# Fitting a minibinder to the response regulator VraR

A phenylalanine on a helix of the target, response regulator protein VraR from unclassified Syntrophorhabdus, sits amid a hydrophobic surface where that helix meets several strands. An 88-residue minibinder is modelled against this surface.

Target sequence: MAQTKLSFDTSLNLFKAVFESAPDIAVNILDKDYTVLWSNKVMAAAVEKPLSEMIGKPCYKVWRRREAPCPVCLLKIVSDTKEPCIMERWLDLPNKERRYAEVKAYPIFDEDGSVKHIFEIIIQITDKKRDEKKRKKYIESLEETLRELNKTENIDHVKPVAEGRDIALTLREQEVLRLITRGFSNREIADILCISPDTVKTHVRNIFFKLAVKDRTQAAVWAASHNLR

Starting binder: QFSFSDFKKKKSSKDFLEAFFEFVKEFAKKTGQEKEFDKIYKEYKKTGDDEAFLKALLGSDLVKDLLKDPGNADFLIHFFIFFFRLNQ

In silico complex, binder last:
């Protein structure tokens, strides 16, 4: 039985060559003692240091300007557990810039089963995190509005006034309205429904016209107060 | 789409490499780059050299384009992690 066999050094060099210029992905190779063995161009640009100034030095000194490892350290977790570790965290960059990132760390073992290297992959997800926060705040605001409506008026006493009127939403418009009440953006709705963002905008405009509401919040409150979930 | 769990099901380096080759082939189909894949594959058919084929694919513009999508990049990272483990 023939097997493909590459030396560790050849495989490592292939990894470095592939990921050296990978866009938007920071890649690091470290040892169990926090020493930077290699970093790609994206990482070097992000920390504003060339590889020559990082290699052979502890990551907490060159990246974090610390004299000791970080209190919650993916490298220590991976070294202790010998399992991959994935977490999301804020990263402080030069110029006081902060980015939210998914950080994945993977152990590579020596022949005796000890951790030889740790491969760390960092992908910025700041925009995704910001969108989730905005949606959470929107939902909280909507819930507060509904709570105030229930407090001052019995919603059950709101008479239906839709009979004989053009308040009939299409099935697609109902789907879009339900997603609006759940705090999704037009782009997110477009992805969920597999349609263009411009098509979603048209549905939203038609919903506003049919409901006689002026904005997205009013449409969401209308839907919630009429049990359209 | 290929995932880390798909790689765990492979029992040999050959099966693992074939899964990777198919992943790149499917990407080439989706992006209209079949000619570039076929050029590298024709040389592989002549030699039967899995290592040479792997190196040619990994160094190609096809894989560079593949890496522009973080999901594809994640797949390729897992390829290397499993490849290192299988060859120890």
């Amino acid at each position: 039985m023939a097997q493909t066999k590459l030396s560790f050094d050849t495989s490592l060099n292939l990894f470095k060559a592939v990921f050296e210029s990978a866009p938007d992905i920071a890649v690091n190779i470290l040892d169990k003692d926090y020493t930077v063995l290699w970093s790609n161009k994206v990482m070097a640009a992000a920390v504003e240091k060339p590889l020559s100034e990082m290699i052979g030095k502890p990551c907490y000194k060159v990246w974090r300007r610390r004299e000791a490892p970080c209190p919650v350290c993916l490298l220590k977790i991976v070294s202790d557990t010998k399992e991959p570790c994935i977490m999301e965290r804020w990263l402080d960059l030069p110029n006081k810039e902060r980015r939210y990132a998914e950080v994945k760390a993977y152990p590579i073992f020596d022949e005796d089963g000890s951790v030889k290297h740790i491969f760390e992959i960092i992908i910025q997800i700041t925009d995704k995190k910001r969108d989730e926060k905005k949606r959470k705040k929107y939902i909280e605001s909507l819930e507060e509005t509904l709570r105030e409506l229930n407090k001052t008026e019995n919603i059950d006493h709101v008479k239906p006034v839709a009979e004989g009127r053009d308040i009939a939403l299409t099935l697609r418009e109902q789907e879009v309205l339900r997603l609006i009440t759940r705090g999704f953006s037009n782009r997110e709705i477009a992805d969920i429904l597999c349609i263009s963002p411009d098509t979603v905008k048209t549905h939203v405009r038609n919903i506003f016209f049919k409901l006689a509401v002026k904005d997205r919040t009013q449409a969401a409150v209308w839907a919630a107060s009429h049990n359209l979930r | 789409q290929f995932s880390f769990s798909d790689f765990k099901k492979k029992k040999s380096s050959k099966d693992f490499l074939e899964a990777f080759f198919e992943f790149v082939k499917e990407f080439a189909k989706k992006t209209g780059q079949e000619k570039e894949f076929d050029k590298i594959y024709k040389e592989y058919k002549k030699t039967g050299d899995d290592e040479a084929f792997l190196k040619a694919l990994l160094g190609s513009d096809l894989v560079k384009d593949l890496l522009k999508d973080p999901g594809n990049a994640d797949f390729l990272i897992h390829f290397f992690i499993f490849f290192f483990r299988l060859n120890q």

That phenylalanine is target Phe19, initially touched by binder Leu67, Leu76, Ile77 and Phe80. All structures and outcomes here come from computation, not measurement. Each trial changes the binder and is compared with the reference, the best design so far.

## Helix 4 and the target's N-terminal loop

Problem: Is binding to the target enhanced by Glu51Asp?

Solution: No, predicted binding is essentially unaltered. This helix 4 residue rests against target Leu6 before and after, so the shorter acid apparently serves equally well. The starting design remains the reference.

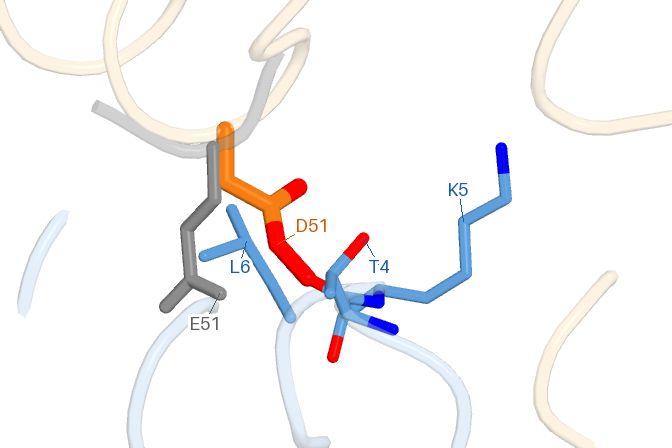
Glu51Asp beside target Thr4, Lys5 and Leu6, with the old side chain gray, the new one orange and target residues blue. Throughout, dashed lines are the polar contacts of just the one model drawn; only those that persist from model to model count as bonds in the text.

## Helix 6 and the hydrophobic surface

Problem: What consequence does Phe84Glu have for binding?

Solution: Predicted binding becomes weaker. The phenylalanine nestles among target Phe8, Ser11, Leu12, Ile108 and Phe119. Glutamate hydrogen-bonds to Ser11 and still touches Ile108, but loses the rest, and the binder shifts position. A charge probably suits this oily pocket poorly.

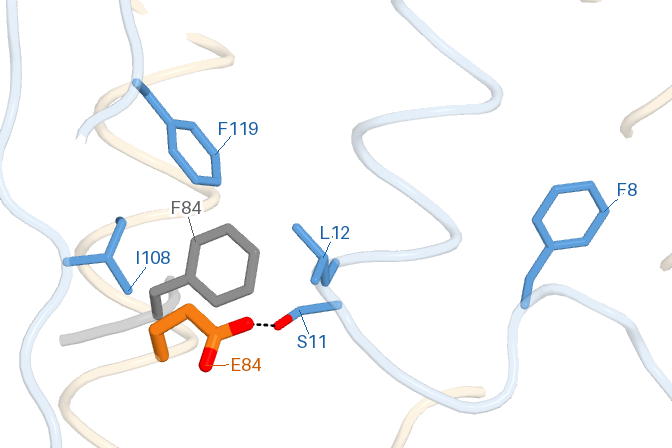
Phe84Glu among target Phe8, Ser11, Leu12, Ile108 and Phe119.

Problem: Are Ala73Val and Phe80Tyr together good or bad news for binding?

Solution: Bad news: predicted binding is far weaker. In the reference, binder Ala73 grazes target Phe19 and Ile25, while binder Phe80 lies against target Leu14, Phe15, Val18 and Phe19. The variant cannot be placed reliably, so contacts cannot explain the loss or assign it to either change.

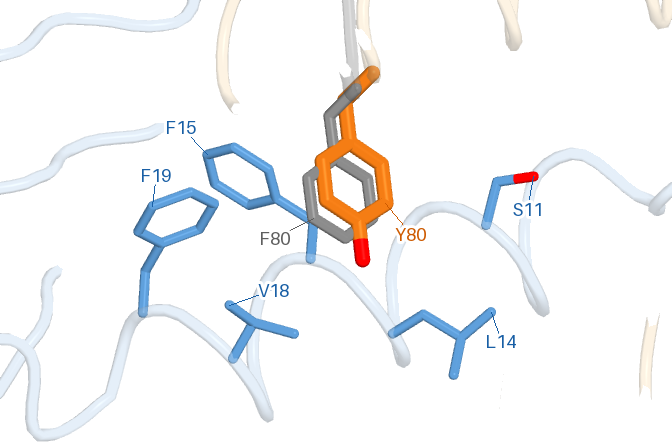
Phe80Tyr with target Leu14, Phe15, Val18 and Phe19.

Problem: Does Ala73Ile with Ile81Thr bring a gain in affinity?

Solution: No, the pair reduces predicted affinity. Binder Ile73 reaches target Ile25, while position 81 keeps target Tyr106 but trades Phe119 for Ile108. Binder His78 also loses its hydrogen bond to target Tyr106. Polar threonine may cover this surface less well, though neither change is tested alone.

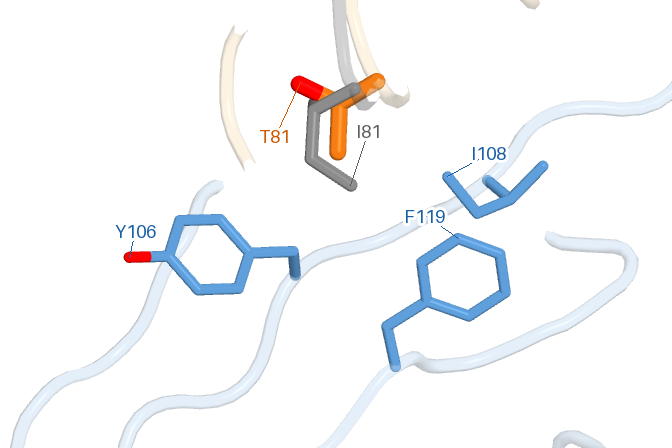
Ile81Thr beside target Tyr106, Ile108 and Phe119.

Problem: Does the variant with Ala73Met and Phe84Leu retain less affinity than the reference?

Solution: Yes, it is predicted to retain less. Binder Met73 settles against target Phe19 and Ile25, but position 84 loses target Ile108, and binder His78 again loses its hydrogen bond. Leucine may underfill the pocket, or methionine may disturb its neighbours.

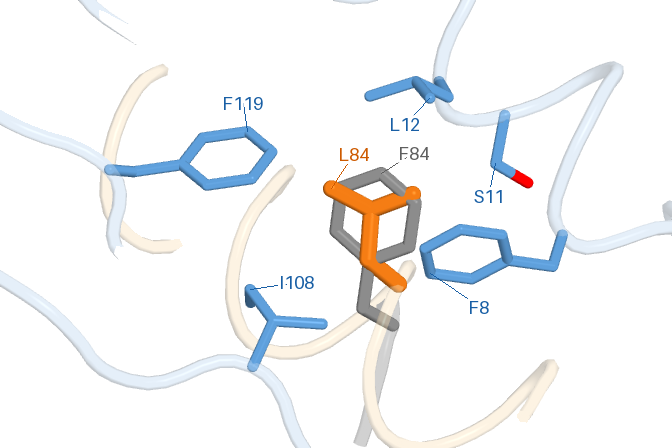
Phe84Leu among target Phe8, Leu12, Ile108 and Phe119.

Problem: Does the binder bind better with Asp74Trp?

Solution: No, modelled binding is worse. Aspartate forms a salt bridge with target Lys104, whereas tryptophan leans on Lys104, Ile121 and Ile123. The added packing apparently fails to repay the lost charge pairing.

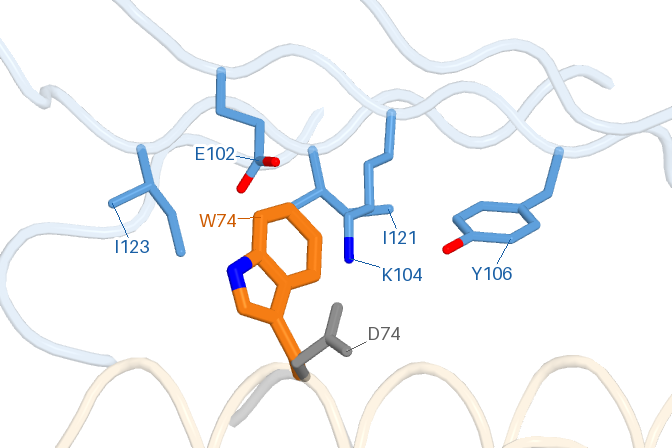
Asp74Trp near target Lys104, Ile121 and Ile123.

Problem: Is binding enhanced by Ser13Leu together with Ile77Phe?

Solution: Yes, predicted binding is greatly enhanced, and both changes enter the reference. Binder Ile77 touches target Phe19 and Ile121. Phenylalanine keeps these and adds Phe15, Val27, Tyr106, Phe119 and Glu120, spanning the target's helix and strands. Position 13, on binder helix 2, only skims the target's N-terminal loop either way. The ring is therefore the likelier cause, although the trial does not isolate it.

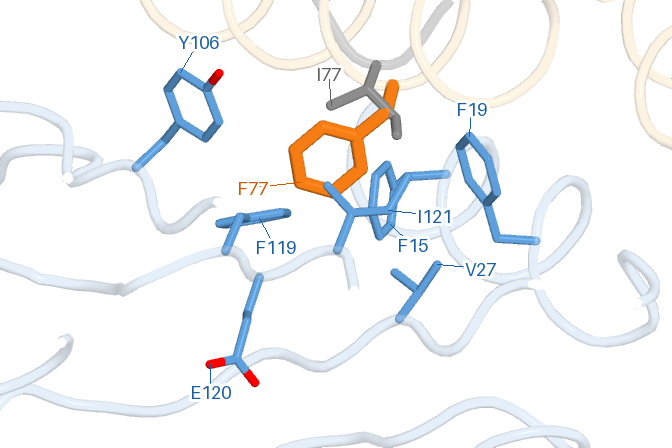
Ile77Phe among target Phe15, Phe19, Val27, Tyr106, Phe119 and Ile121.

## The rim around the target's N-terminus

Problem: What consequence does Asp50Glu have for binding?

Solution: Essentially none is predicted. Either acid on helix 4 hydrogen-bonds to target Thr4, so extra length seems to add nothing. The reference keeps aspartate.

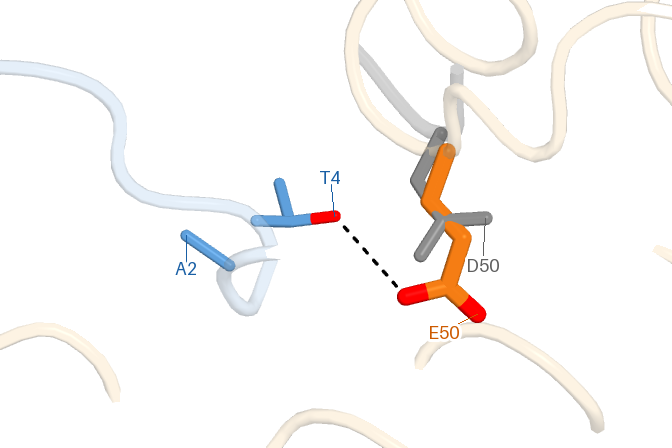
Asp50Glu near target Ala2 and Thr4.

Problem: Is Phe83Tyr good or bad news for binding?

Solution: Good news: predicted binding improves, and the change joins the reference. This helix 6 ring keeps its contacts with target Leu6 and Ser11, and tyrosine adds a hydrogen bond to the Leu6 backbone. It also rests on target Lys5, which now hydrogen-bonds to the backbones of binder Tyr83 and Leu86. The hydroxyl plausibly helps hold the target's loop in place.

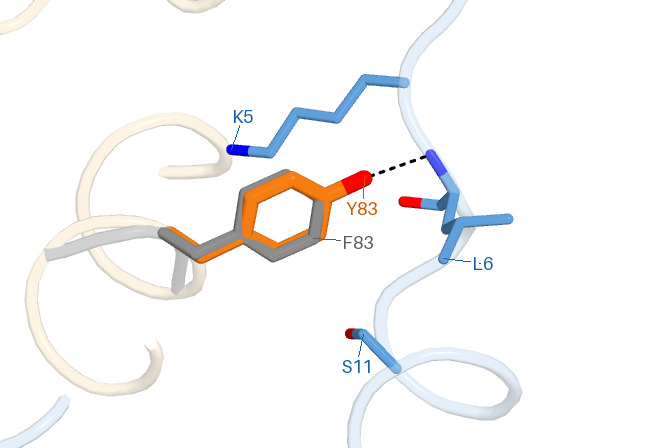
Phe83Tyr beside target Lys5, Leu6 and Ser11.

Problem: Is Lys55Met a gain-of-affinity substitution?

Solution: No, computed affinity is about the same. This helix 4 side chain moves from target Leu14 to Leu6, seemingly an even trade of hydrophobic contact. The reference keeps lysine.

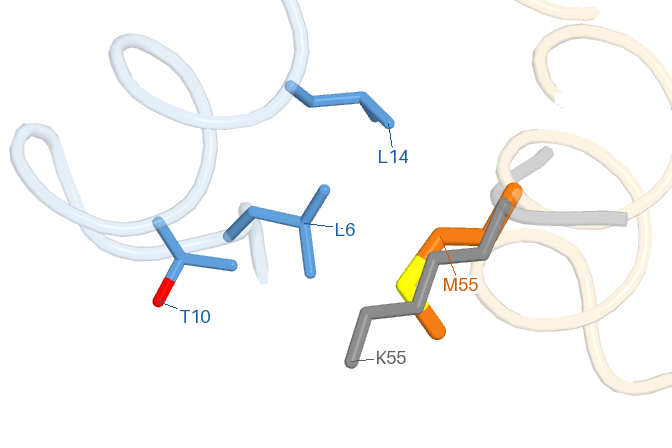
Lys55Met near target Leu6, Thr10 and Leu14.

Problem: Does the Gln88Phe variant retain less affinity than the reference?

Solution: No, it is expected to retain about the same. The binder's last residue gives up packing on target Phe109 and a hydrogen bond to its backbone, and meets target Ser7 and Phe8 instead. Elsewhere, binder Asp49 gains hydrogen bonds to target Thr4, while binder Tyr83 releases target Lys5. Gains and losses may cancel, and glutamine stays.

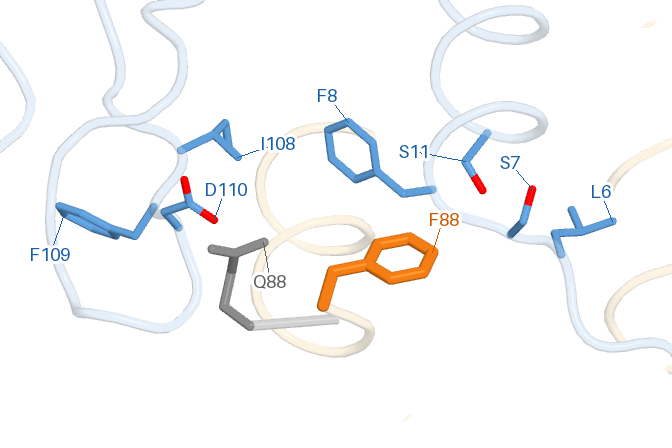
Gln88Phe with target Ser7, Phe8 and Phe109.

## Along the target's helix

Problem: Does the binder bind better with Phe4Tyr and Phe80Tyr?

Solution: No, predicted binding is far worse. Binder position 4, in a loop, goes from brushing target Tyr106 to resting on it. Binder Tyr80 keeps target Leu14, Phe15, Val18 and Phe19, while binder Tyr83 loses target Lys5. These contacts hardly explain so large a drop. Both variants containing Phe80Tyr fare very poorly, suggesting a cost for burying a hydroxyl among nonpolar groups, but neither isolates it.

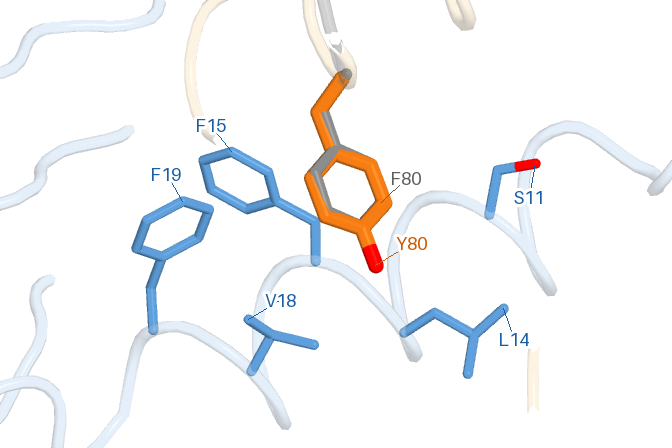
Phe80Tyr against target Leu14, Phe15, Val18 and Phe19.

Problem: Is binding enhanced by Phe80Leu?

Solution: No, predicted binding is diminished. Leucine keeps target Phe15 and Phe19 but no longer reaches Leu14 or Val18, and binder Tyr83 loses target Lys5 and Ser11. Being hydrophobic seems insufficient here without the ring's breadth.

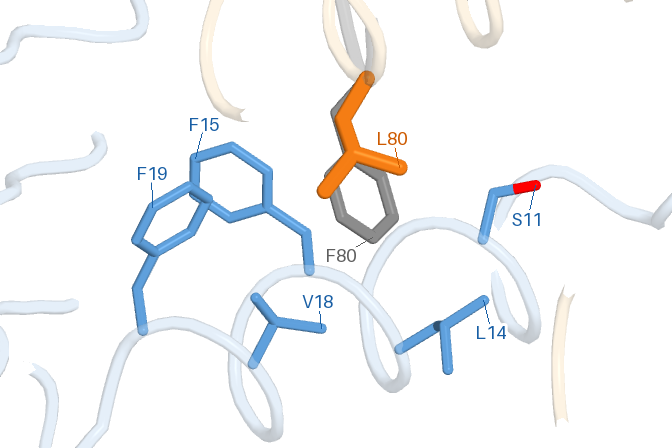
Phe80Leu beside target Leu14, Phe15, Val18 and Phe19.

Problem: What consequence does Leu67Trp have for binding?

Solution: Modelled binding becomes far weaker. Leucine, on helix 5, fits against target Val18, Phe19 and Ala22. Tryptophan touches only Ala22 and Pro23 in the following loop, and the binder's backbone hydrogen bonds to target Lys5 disappear. The indole is probably too bulky for the leucine's niche.

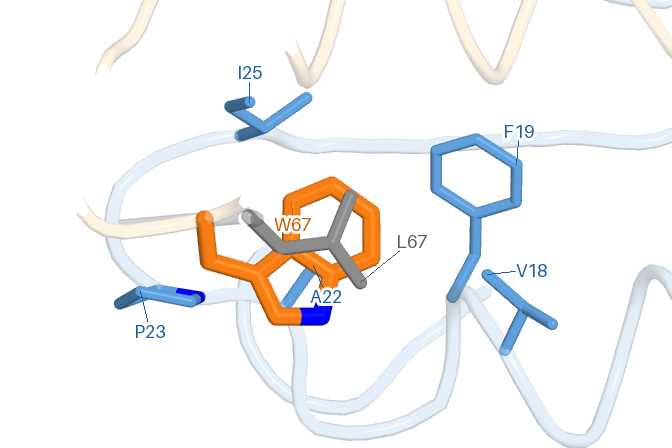
Leu67Trp near target Val18, Phe19, Ala22 and Pro23.

Problem: Is Phe84Met good or bad news for binding?

Solution: Bad news: predicted binding weakens. Methionine keeps target Phe8, Ser11, Phe15 and Phe119 but loses Leu12 and Ile108, and the hydrogen bonds to target Lys5 go too. Like glutamate and leucine, it seems unable to fill this pocket as a broad, rigid ring does.

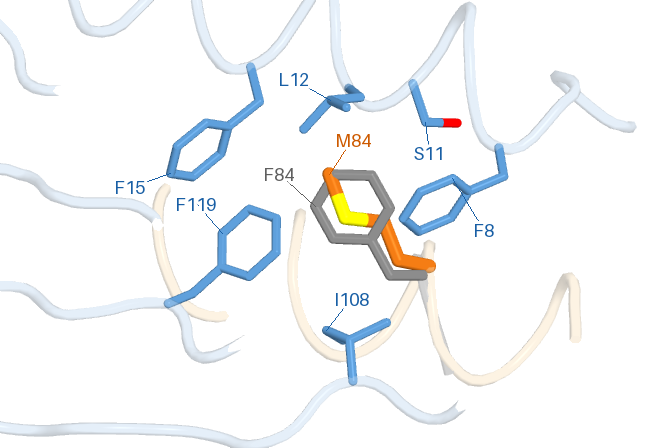
Phe84Met among target Phe8, Leu12, Phe15, Ile108 and Phe119.

## The whole interface

The best design carries Ser13Leu, Ile77Phe and Phe83Tyr. Its interface is confidently modelled, and its predicted binding is far better than that of the starting design.

Final binder: QFSFSDFKKKKSLKDFLEAFFEFVKEFAKKTGQEKEFDKIYKEYKKTGDDEAFLKALLGSDLVKDLLKDPGNADFLFHFFIFYFRLNQ

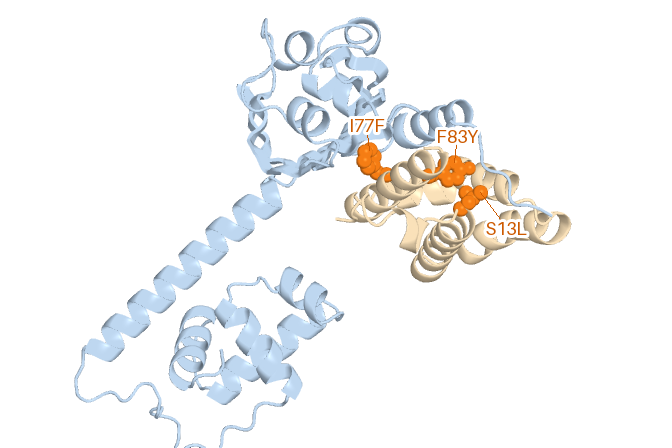
The final complex, target pale blue and binder pale orange, with side chains that differ from the start as orange spheres.

The predictions favor an aromatic face on binder helix 6. Phe77, introduced alongside Leu13, bridges the target's helix and strands, Phe80 covers that helix, and Phe84 fills the pocket beside target Phe8 and Phe119. Binder Leu67 and probably Ile81 support them with medium-sized hydrophobic side chains.

Polar groups are favored where they have partners: binder Asp74 with target Lys104, binder Tyr83 with the backbone of target Leu6, and perhaps binder His78 with target Tyr106. Binder positions 50, 51, 55 and 88 tolerate the changes tried without benefiting.

The predictions argue against charge at binder position 84, smaller side chains at 80 or 84, tryptophan at 67 or 74 and, less certainly, a hydroxyl at 80.